Student: What is the target, and what binder do we start from?

Tutor: The target is bovine LY86, also called MD-1, a secreted protein that partners the immune receptor RP105. The binder is a minibinder of 77 residues.

Target sequence: MKGFAAALLIWTLLSPRRAGGEAWPTHTACRNGNLQVLYQSCDPLQDFGFSVDQCARQLKPNINIRFGMVLREDIEQLFLDVALFSKGLSILNFSYPVCEVDLPKFSFCGRRKGEQIYYAGPINNPGFEIPEGDYQVLLELYNQDHATVACANATVLYS
Starting binder sequence: MFRELRRKLKKLAKELGLSEEEVYASIGVPKNPRNIEAWVEFARLLRKRGFRVHFRFKNLTEEQKERIKEFFEEELR

Folding the sequences together gives this model.
């Protein structure tokens, strides 16, 4: 009894308490001139990578993005929900079926829990000129069982 | 087209006994009419791409919510 028991006690007392209460870091998804898009994972269990290749107030259709994550859930189906806010007031909510049964739109559809996925390519956005202002965007990906696959709190800053 | 949206919203507000400002506030949209038209157009473009789109309403009776919901469903066709 030894130094082993004492060493375990010291280790537990001196171990960093990193996990306590801190939010995930804020990342830059894109930046161009006066436009910045920042995001932070709102999934308490994991962070993830995301970027936008073209950052412009004149949003072109089908912009290229990149994202990567490790799946915590199977994604036989995958759904996107988006809530758009300006100054704390909801403007618009919309949703999209990213992965449907027997109609996989993307190569990562149908992947299993524990697999890594990475996507680099276009998305199904229309062209649109973003009005001036700052916006908050809440994005959630969830599967067929309504389990969260990814969650992002994004900020669009334009001045 | 977009200027017609504001005219229709004015008419709807009058029919519901609300000011334009009250209608704008109930749907969380800034008072700038150009921004309303832009976001409605974005919603229309999203629908053409297979997105399902919703507006949310605050501080209205259920009848008022239903009338405004019907208005936007027609505009987003």
């Amino acid at each position: 009894m030894k130094g082993f028991a004492a060493a375990l006690l010291i280790w537990t007392l001196l171990s960093p308490r990193r996990a306590g209460g801190e939010a995930w870091p804020t990342h830059t998804a894109c930046r161009n001139g006066n436009l910045q898009v920042l995001y932070q994972s709102c999934d308490p269990l994991q962070d993830f990578g995301f970027s936008v290749d073209q950052c412009a107030r004149q949003l072109k259709p089908n912009i290229n993005i990149r994202f990567g994550m490790v799946l915590r859930e199977d994604i036989e189906q995958l759904f996107l929900d988006v809530a758009l806010f300006s100054k704390g007031l909801s403007i618009l909510n919309f949703s999209y079926p990213v992965c449907e049964v027997d109609l996989p739109k993307f190569s990562f559809c149908g992947r299993r829990k524990g697999e890594q996925i990475y996507y680099a390519g276009p998305i199904n956005n229309p062209g649109f000129e973003i009005p001036e202002g700052d916006y908050q965007v809440l994005l959630e990906l969830y599967n067929q069982d309504h389990a969260t696959v990814a969650c992002a709190n994004a900020t669009v800053l334009y001045s | 087209m977009f200027r017609e949206l504001r005219r229709k919203l004015k008419k709807l507000a009058k029919e519901l006994g609300l000011s334009e400002e009250e209608v704008y506030a109930s749907i969380g949209v800034p008072k700038n009419p150009r921004n309303i038209e832009a976001w409605v157009e974005f919603a229309r473009l999203l629908r053409k791409r297979g997105f399902r789109v919703h507006f949310r309403f605050k501080n209205l009776t259920e009848e008022q919510k239903e009338r405004i919901k019907e208005f936007f469903e027609e505009e987003l066709r």

Student: Where does the binder sit?

Tutor: On two stretches of the target: a strand running from Ile91 to Tyr96, and a segment from Asn124 to Pro131, rich in proline and with Phe128 exposed. The binder's helix 3 lays Trp39, Phe42, Leu45, Leu46 and Arg49 over them. Its first strand, residues 52 to 55, pairs backbone to backbone with the target strand. Every structure and every effect on binding here comes from a model's prediction of the interface, not from a measurement. A mutant predicted to do better becomes the parent sequence; otherwise the parent stays as it is.

Student: The first mutant is N35K/R49A, both on binder helix 3. Asn35 only grazes target Pro131. Arg49 hydrogen-bonds to target Asn62 and Asn124 and to the backbone of Asn125, and packs on Asn124 and Pro126. Does the variant still hold onto the target as well as before?

Tutor: No, it is predicted to hold on far less well. The model finds no trustworthy arrangement, so new contacts can't be read. Alanine is small and uncharged and can't replace arginine's side-chain hydrogen bonds, which may be the reason, but the swaps came together.

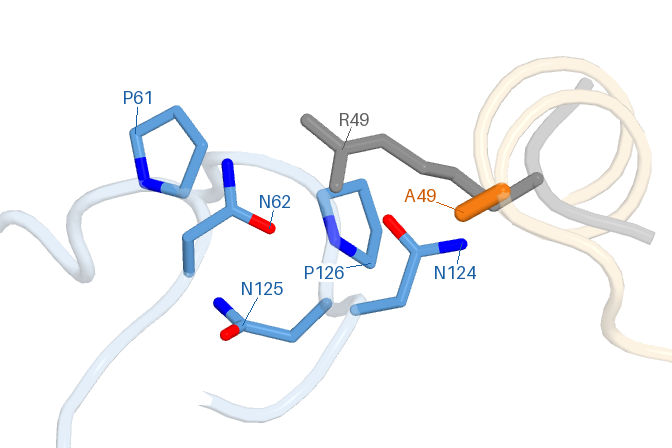
Close-up of R49A, with the old side chain gray, the new one orange, and target residues including Asn62, Asn124, Asn125 and Pro126 blue. Here and below, any dashes link polar atoms that lie close in one sampled model; the description keeps to bonds found in a majority of the models.

Student: Next is H54R/K58P. His54, on the binder strand, pairs through its backbone with target Asn93 and packs on it. Lys58, in a loop, lightly touches target Leu89. Could you give me your best estimate of whether this strengthens, weakens or preserves binding?

Tutor: Weakens, by this prediction. Arg54 keeps the backbone pairing with Asn93, but Pro58 has no lasting contact with the target. Proline lacks lysine's charge and reach, a possible reason, though the pair doesn't separate the two effects.

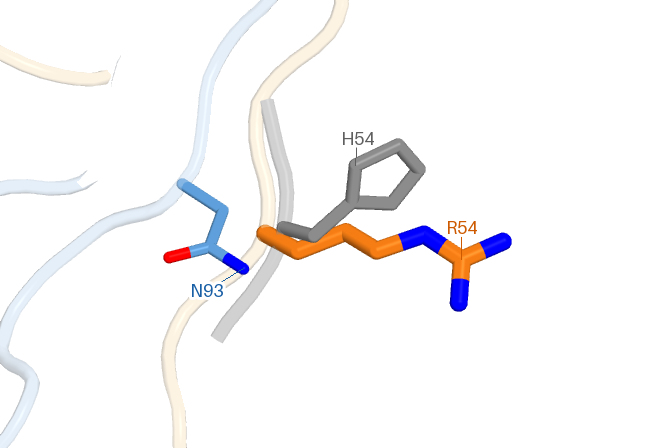
Close-up of H54R, with target Asn93 drawn.

Student: Now L45A/H54R. Leu45, on helix 3, packs on target Pro126, and His54 is as before. Were the binder to carry both, how would it fare relative to the parent sequence?

Tutor: Likely much worse, the model predicts. No reliable pose emerges, so the contacts can't be compared. Alanine offers less greasy surface to Pro126 than leucine does, which may matter, but H54R is in the mix too.

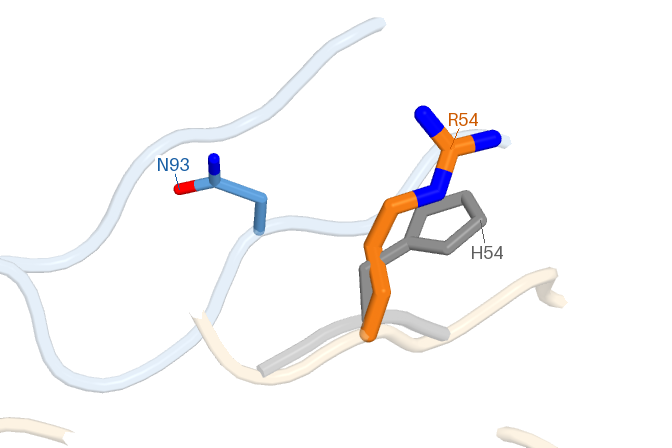
Close-up of H54R, here in the mutant with L45A, with target Asn93 drawn.

Student: The next mutant is N35K/A38K/R56V. Asn35 grazes target Pro131, Ala38 packs on target Phe128, and Arg56, in a loop, lightly touches target Ser90 and Asn93. How should it be ranked against the parent?

Tutor: Above it, by prediction, so all three swaps are carried forward. Lys38 now forms a salt bridge with target Glu129 and packs on Pro131, Lys35 comes near target Glu132, and Val56 packs on Ser90 and Asn93. Positive charge beside two acidic residues is a plausible reason, though no single swap has earned the credit.

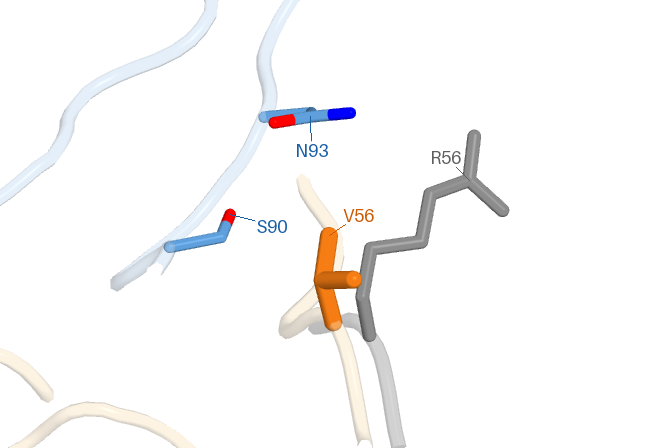
Close-up of R56V, with target Ser90 and Asn93 drawn.

Student: With that new parent, E41K/R49A/E66R. Glu41 on helix 3 and Glu66 on helix 4 have no steady contact with the target. Arg49 still has its hydrogen bonds to target Asn62, Asn124 and Asn125. Does this help or hurt?

Tutor: It hurts, and badly, according to the prediction. Again there is no dependable pose to read. The loss of Arg49's side-chain hydrogen bonds is a reasonable suspect, but three swaps changed at once.

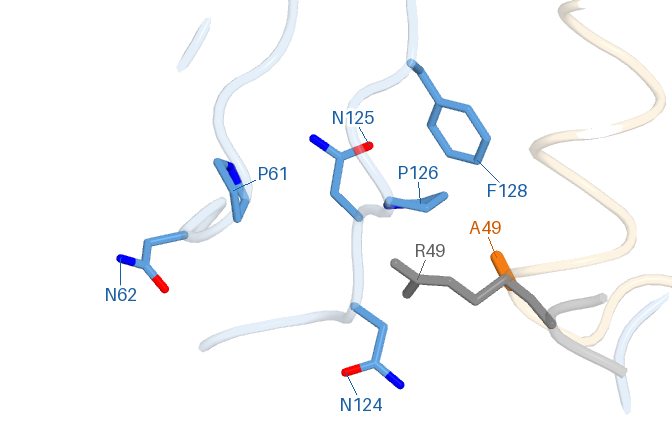
Close-up of R49A, with target residues including Asn62, Asn124, Pro126 and Phe128 drawn.

Student: R49T/R52N keeps a polar residue at 49. Arg49's contacts are unchanged, and Arg52, on the strand, pairs through its backbone with target Ser95. What happens to binding when the binder carries both?

Tutor: Binding probably deteriorates a great deal, by prediction, and the pose is too uncertain to show new contacts. Threonine is polar but much shorter than arginine and uncharged, so it probably can't do the same job. What R52N contributes is unknown.

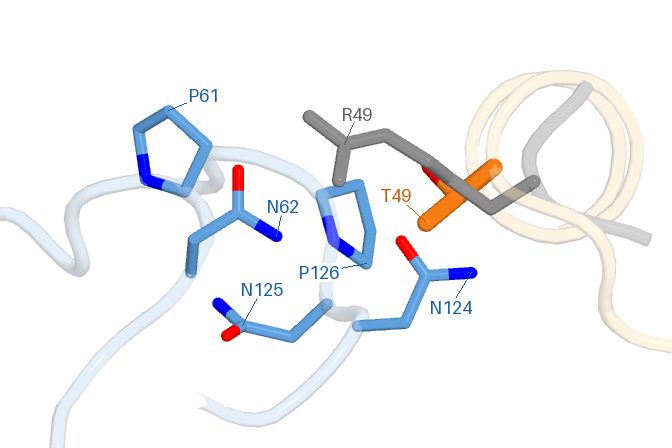
Close-up of R49T, with target residues including Asn62, Asn124, Asn125 and Pro126 drawn.

Student: Then K35R/F51H. Lys35 sits lightly by target Glu132, and Phe51, in the loop after helix 3, packs on target Phe94, Tyr96 and Asn124. Does this variant hold on as well as the parent?

Tutor: No, far less well, the model predicts, with no contacts that can be trusted. K35R keeps the positive charge, so the likelier problem is histidine, which is more polar than phenylalanine, facing Phe94 and Tyr96. That remains an inference from a paired change.

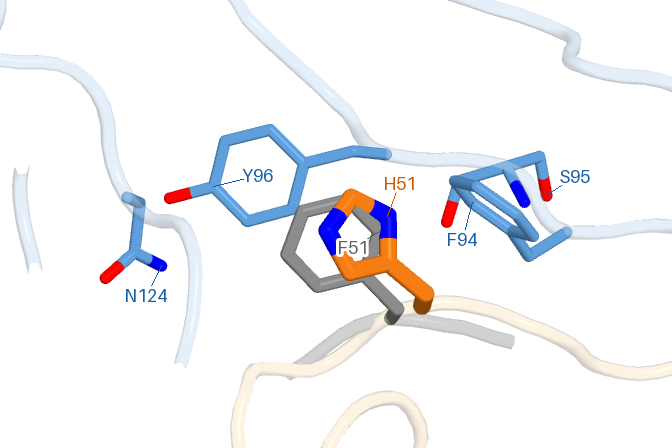
Close-up of F51H, the variant laid onto the earlier design's pose, with target Phe94, Ser95, Tyr96 and Asn124 drawn.

Student: V23A/L76I changes helix 2 and helix 4. Neither old residue has a steady contact with the target. Strengthens, weakens or preserves?

Tutor: Preserves it, by this prediction: about the same, so the parent stays. The new residues don't contact the target either. Both swaps stay hydrophobic and lie away from the interface, which probably explains the small effect.

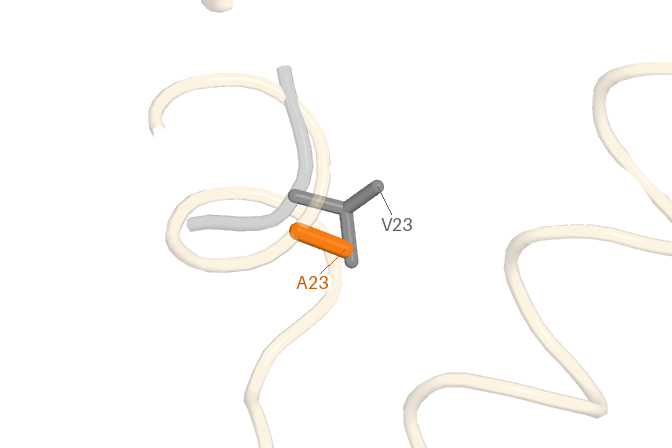
Close-up of V23A, where no target residue is close enough to be drawn.

Student: A25I/F51Y returns to Phe51, which packs on target Phe94, Tyr96 and Asn124. Ala25, on helix 2, has no steady contact with the target. How would this mutant fare relative to the parent?

Tutor: Likely much worse, by prediction, and without a clear pose. Tyrosine keeps the aromatic ring but adds a polar hydroxyl, which may not suit this greasy spot. A25I could also be to blame.

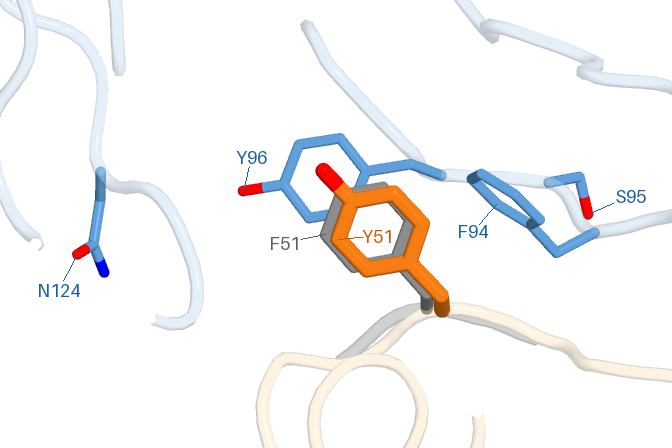
Close-up of F51Y, with target Phe94, Ser95, Tyr96 and Asn124 drawn.

Student: F42H/V53E next. Phe42, on helix 3, packs on target Pro126 and Phe128, and Val53, on the strand, packs on target Phe94. Where does it rank?

Tutor: Far below the parent, in the model's estimate, and the new contacts can't be read. Both swaps put more polar side chains, one of them charged, against hydrophobic target residues, a likely cause that can't be split between them.

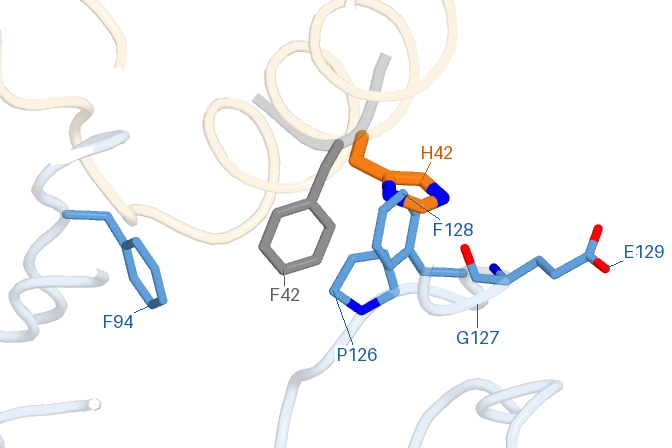
Close-up of F42H, the variant laid onto the earlier design's pose, with target residues including Phe94, Pro126 and Phe128 drawn.

Student: L45M/L46V stays hydrophobic. Leu45 packs on target Pro126, and Leu46 on target Phe94 and Pro126. Help or hurt?

Tutor: It is predicted to hurt, by a large margin, with no firm pose. Polarity can't be the explanation here. Valine is smaller than leucine and may fill the space less well, but the contacts don't settle it.

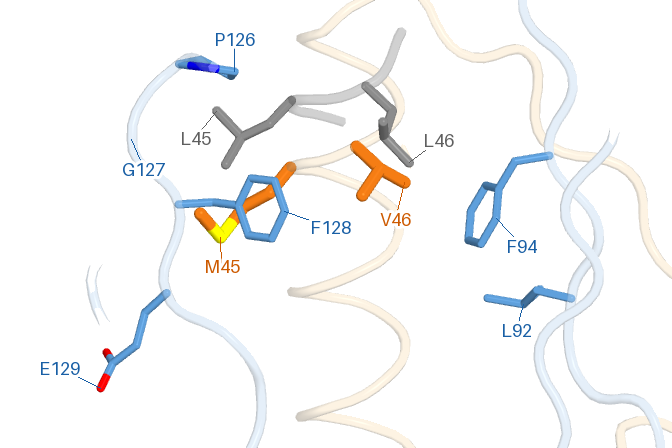
Close-up of L45M and L46V, with target residues including Leu92, Phe94, Pro126 and Phe128 drawn.

Student: F42L/L46Q/R49K changes three contact residues on helix 3. Phe42 packs on target Pro126 and Phe128, Leu46 on target Phe94 and Pro126, and Arg49 bonds to target Asn62, Asn124 and Asn125. What happens to binding?

Tutor: It probably deteriorates sharply, by prediction, and the pose is lost. Glutamine's polar end is a poor match for Phe94 and Pro126, one likely factor. Lysine keeps the charge at 49, yet that doesn't rescue this combination.

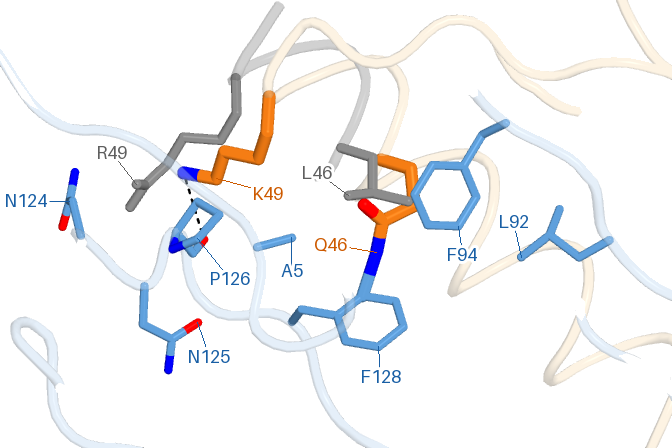
Close-up of R49K and L46Q, with target residues including Phe94, Asn124, Pro126 and Phe128 drawn.

Student: W39Y/I68L trims the largest side chain on helix 3. Trp39 packs on target Leu84, Ile91, Leu92, Phe128, Pro131 and Tyr135. Ile68, on helix 4, has no steady contact with the target. Does the variant hold on as well?

Tutor: Yes, and better, the model predicts, so both swaps join the parent. Tyr39 packs only on Ile91 and Tyr135, and Lys38's salt bridge with Glu129 and Phe42's packing on Pro126 are lost. Val56 gains packing and a backbone pairing with Ile91. Tyrosine's smaller ring may let the binder settle more closely there, but the contact changes don't clearly explain the gain.

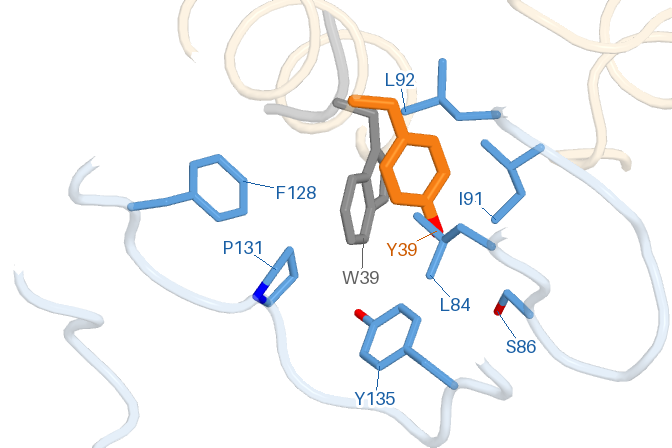
Close-up of W39Y, with target residues including Ile91, Phe128, Pro131 and Tyr135 drawn.

Student: On that parent, L45A/H54R/E66R. Leu45 packs on target Pro126, His54 pairs through its backbone with target Asn93, and Glu66 has no steady contact with the target. Your best estimate?

Tutor: Weakens, by this prediction. Ala45 loses the packing on Pro126, while Arg54 keeps its backbone pairing and Arg66 stays clear of the target. The lost hydrophobic contact at 45 is the likeliest reason, pending a mutant that separates it.

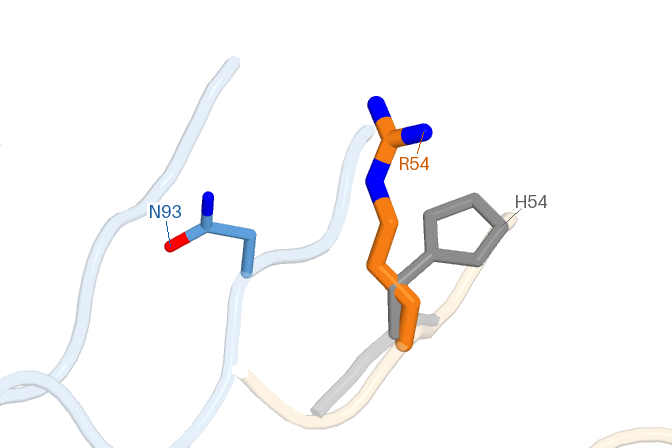
Close-up of H54R, here in the mutant with L45A and E66R, with target Asn93 drawn.

Student: L45K/L46K replaces both leucines, which pack on target Pro126, with Leu46 also on Phe94. How would it fare?

Tutor: Likely much worse than the parent, by prediction, with no usable pose. Two charged side chains in place of greasy ones probably suit Pro126 and Phe94 badly.

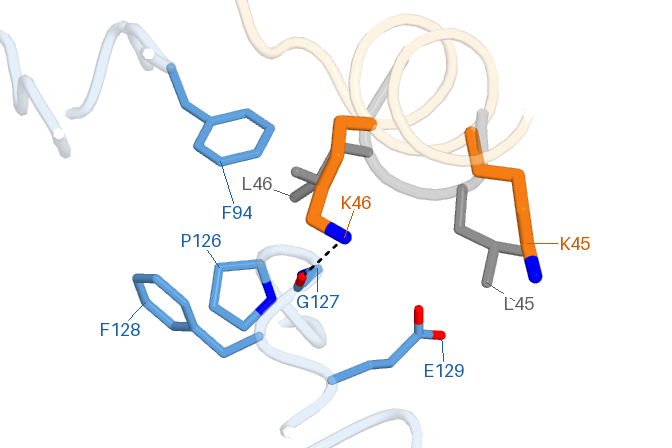
Close-up of L46K and L45K, with target residues including Phe94, Pro126 and Phe128 drawn.

Student: G28Q/R52Y/F55L, then. Gly28, in a loop, skims target Leu89, Ser90 and Ile91. Arg52 pairs through its backbone with target Ser95, and Phe55 packs on target Leu92. How does it rank?

Tutor: Far below the parent, the model predicts, and no contacts can be trusted. Glutamine is much bulkier than glycine and might crowd a close approach, but any of the three could be responsible.

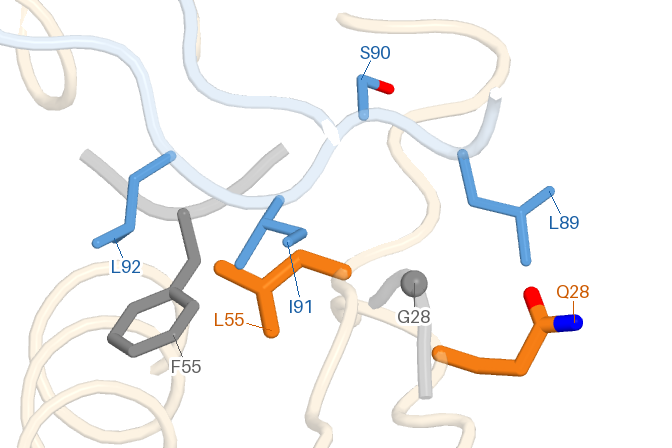
Close-up of G28Q and F55L, the variant laid onto the earlier design's pose, with target Leu89, Ser90, Ile91 and Leu92 drawn.

Student: A43V/R49A brings back the alanine at 49. Ala43, on helix 3, lightly touches target Leu92, and Arg49 has its usual bonds to target Asn62, Asn124 and Asn125. Help or hurt?

Tutor: Neither, by prediction: it is about level, so the parent stays. Ala49 keeps only packing on Pro126. Val43 now packs on Leu92, as do Tyr39 and Val53, and Lys38 regains its salt bridge with Glu129. That added hydrophobic contact may offset the lost hydrogen bonds, so Arg49 looks less indispensable than it did.

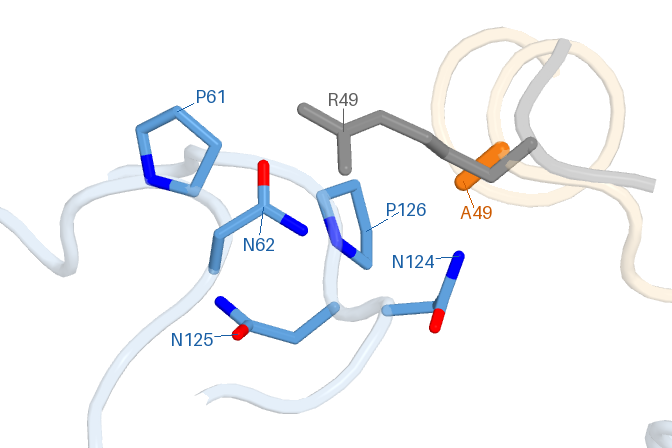
Close-up of R49A, here in the mutant with A43V, with target residues including Asn62, Asn124, Asn125 and Pro126 drawn.

Student: H54R/E66R leaves Leu45 in place. His54 pairs through its backbone with target Asn93, and Glu66 has no steady contact with the target. What happens to binding?

Tutor: It probably improves, by prediction, and both swaps are carried forward. Arg54 keeps the pairing and packs on Asn93, and Lys58 gains a hydrogen bond to the backbone of target Ser90. Arginine's longer side chain may help at 54. Add L45A to these same two swaps and the prediction was worse than the same parent, so the comparison isolates a cost for losing Leu45.

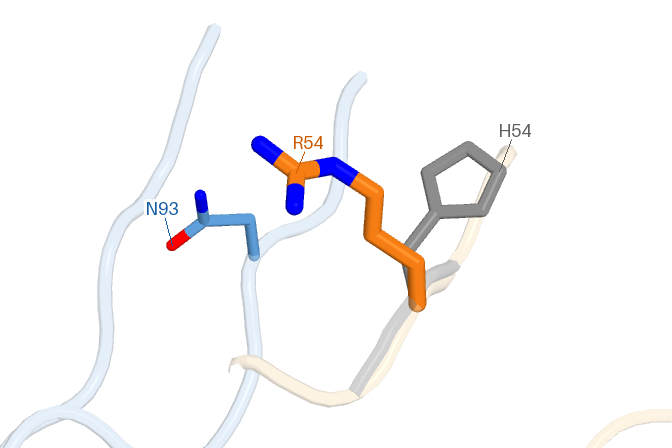
Close-up of H54R, here in the mutant with E66R, with target Asn93 drawn.

Student: V29L/K31P/E41K, on the newest parent. Val29 and Lys31, in a loop, have no steady contact with the target, while Glu41 now packs on target Phe128. Does it hold on as well?

Tutor: No, far less well, by prediction. Leu29 gains packing on Ile91, but Lys41 makes no steady contact and Lys38 loses its packing on Phe128. The weakened cover of Phe128 is a likely reason, though not one that can be pinned on a single swap.

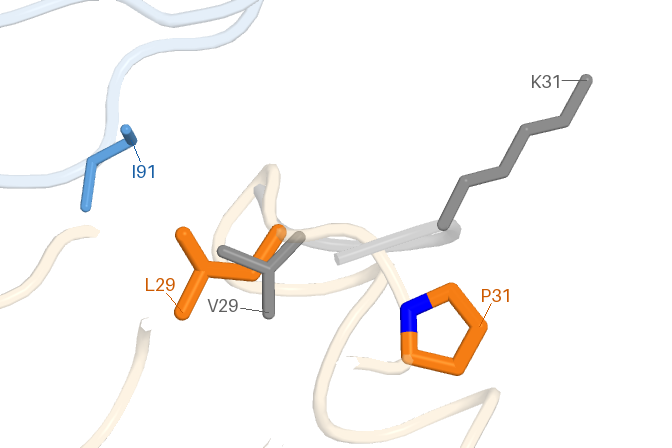
Close-up of V29L and K31P, with target Ile91 drawn.

Student: So which sequence comes out best?

Tutor: The parent that carries N35K/A38K/W39Y/H54R/R56V/E66R/I68L. It is predicted to bind far better than the starting design, though whether it really binds is unknown.

Best binder sequence: MFRELRRKLKKLAKELGLSEEEVYASIGVPKNPRKIEKYVEFARLLRKRGFRVRFVFKNLTEEQKRRLKEFFEEELR

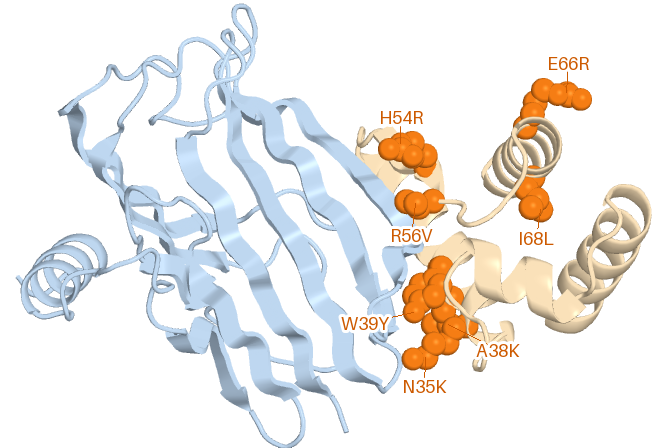
The whole final complex, target pale blue and binder pale orange, with the side chains that differ from the start as orange spheres.

Student: What does this target want from a binder?

Tutor: The predictions favor a hydrophobic ridge on helix 3. Leucine at 45 has the clearest support. Leucine at 46 and phenylalanine at 42 and 51, set against target Phe94, Tyr96, Pro126 and Phe128, lost badly in every swap tried, but always alongside other changes. Polar or charged replacements there are best avoided, and even modest changes of size look risky. At 39, tyrosine is favored over tryptophan, in company with I68L.

Around that ridge, lysines at 35 and 38 suit the target's acidic Glu129 and Glu132. Arginine at 49 is the safer choice for target Asn62, Asn124 and Asn125, though alanine was tolerated once, together with A43V. Along the strand, keep the backbone pairing with target Asn93 and Ser95, with arginine favored at 54 and a hydrophobic residue at 53. Valine at 56 and lysine at 58 fit beside target Ser90. Away from the interface, gentle hydrophobic swaps such as V23A/L76I seem to matter little.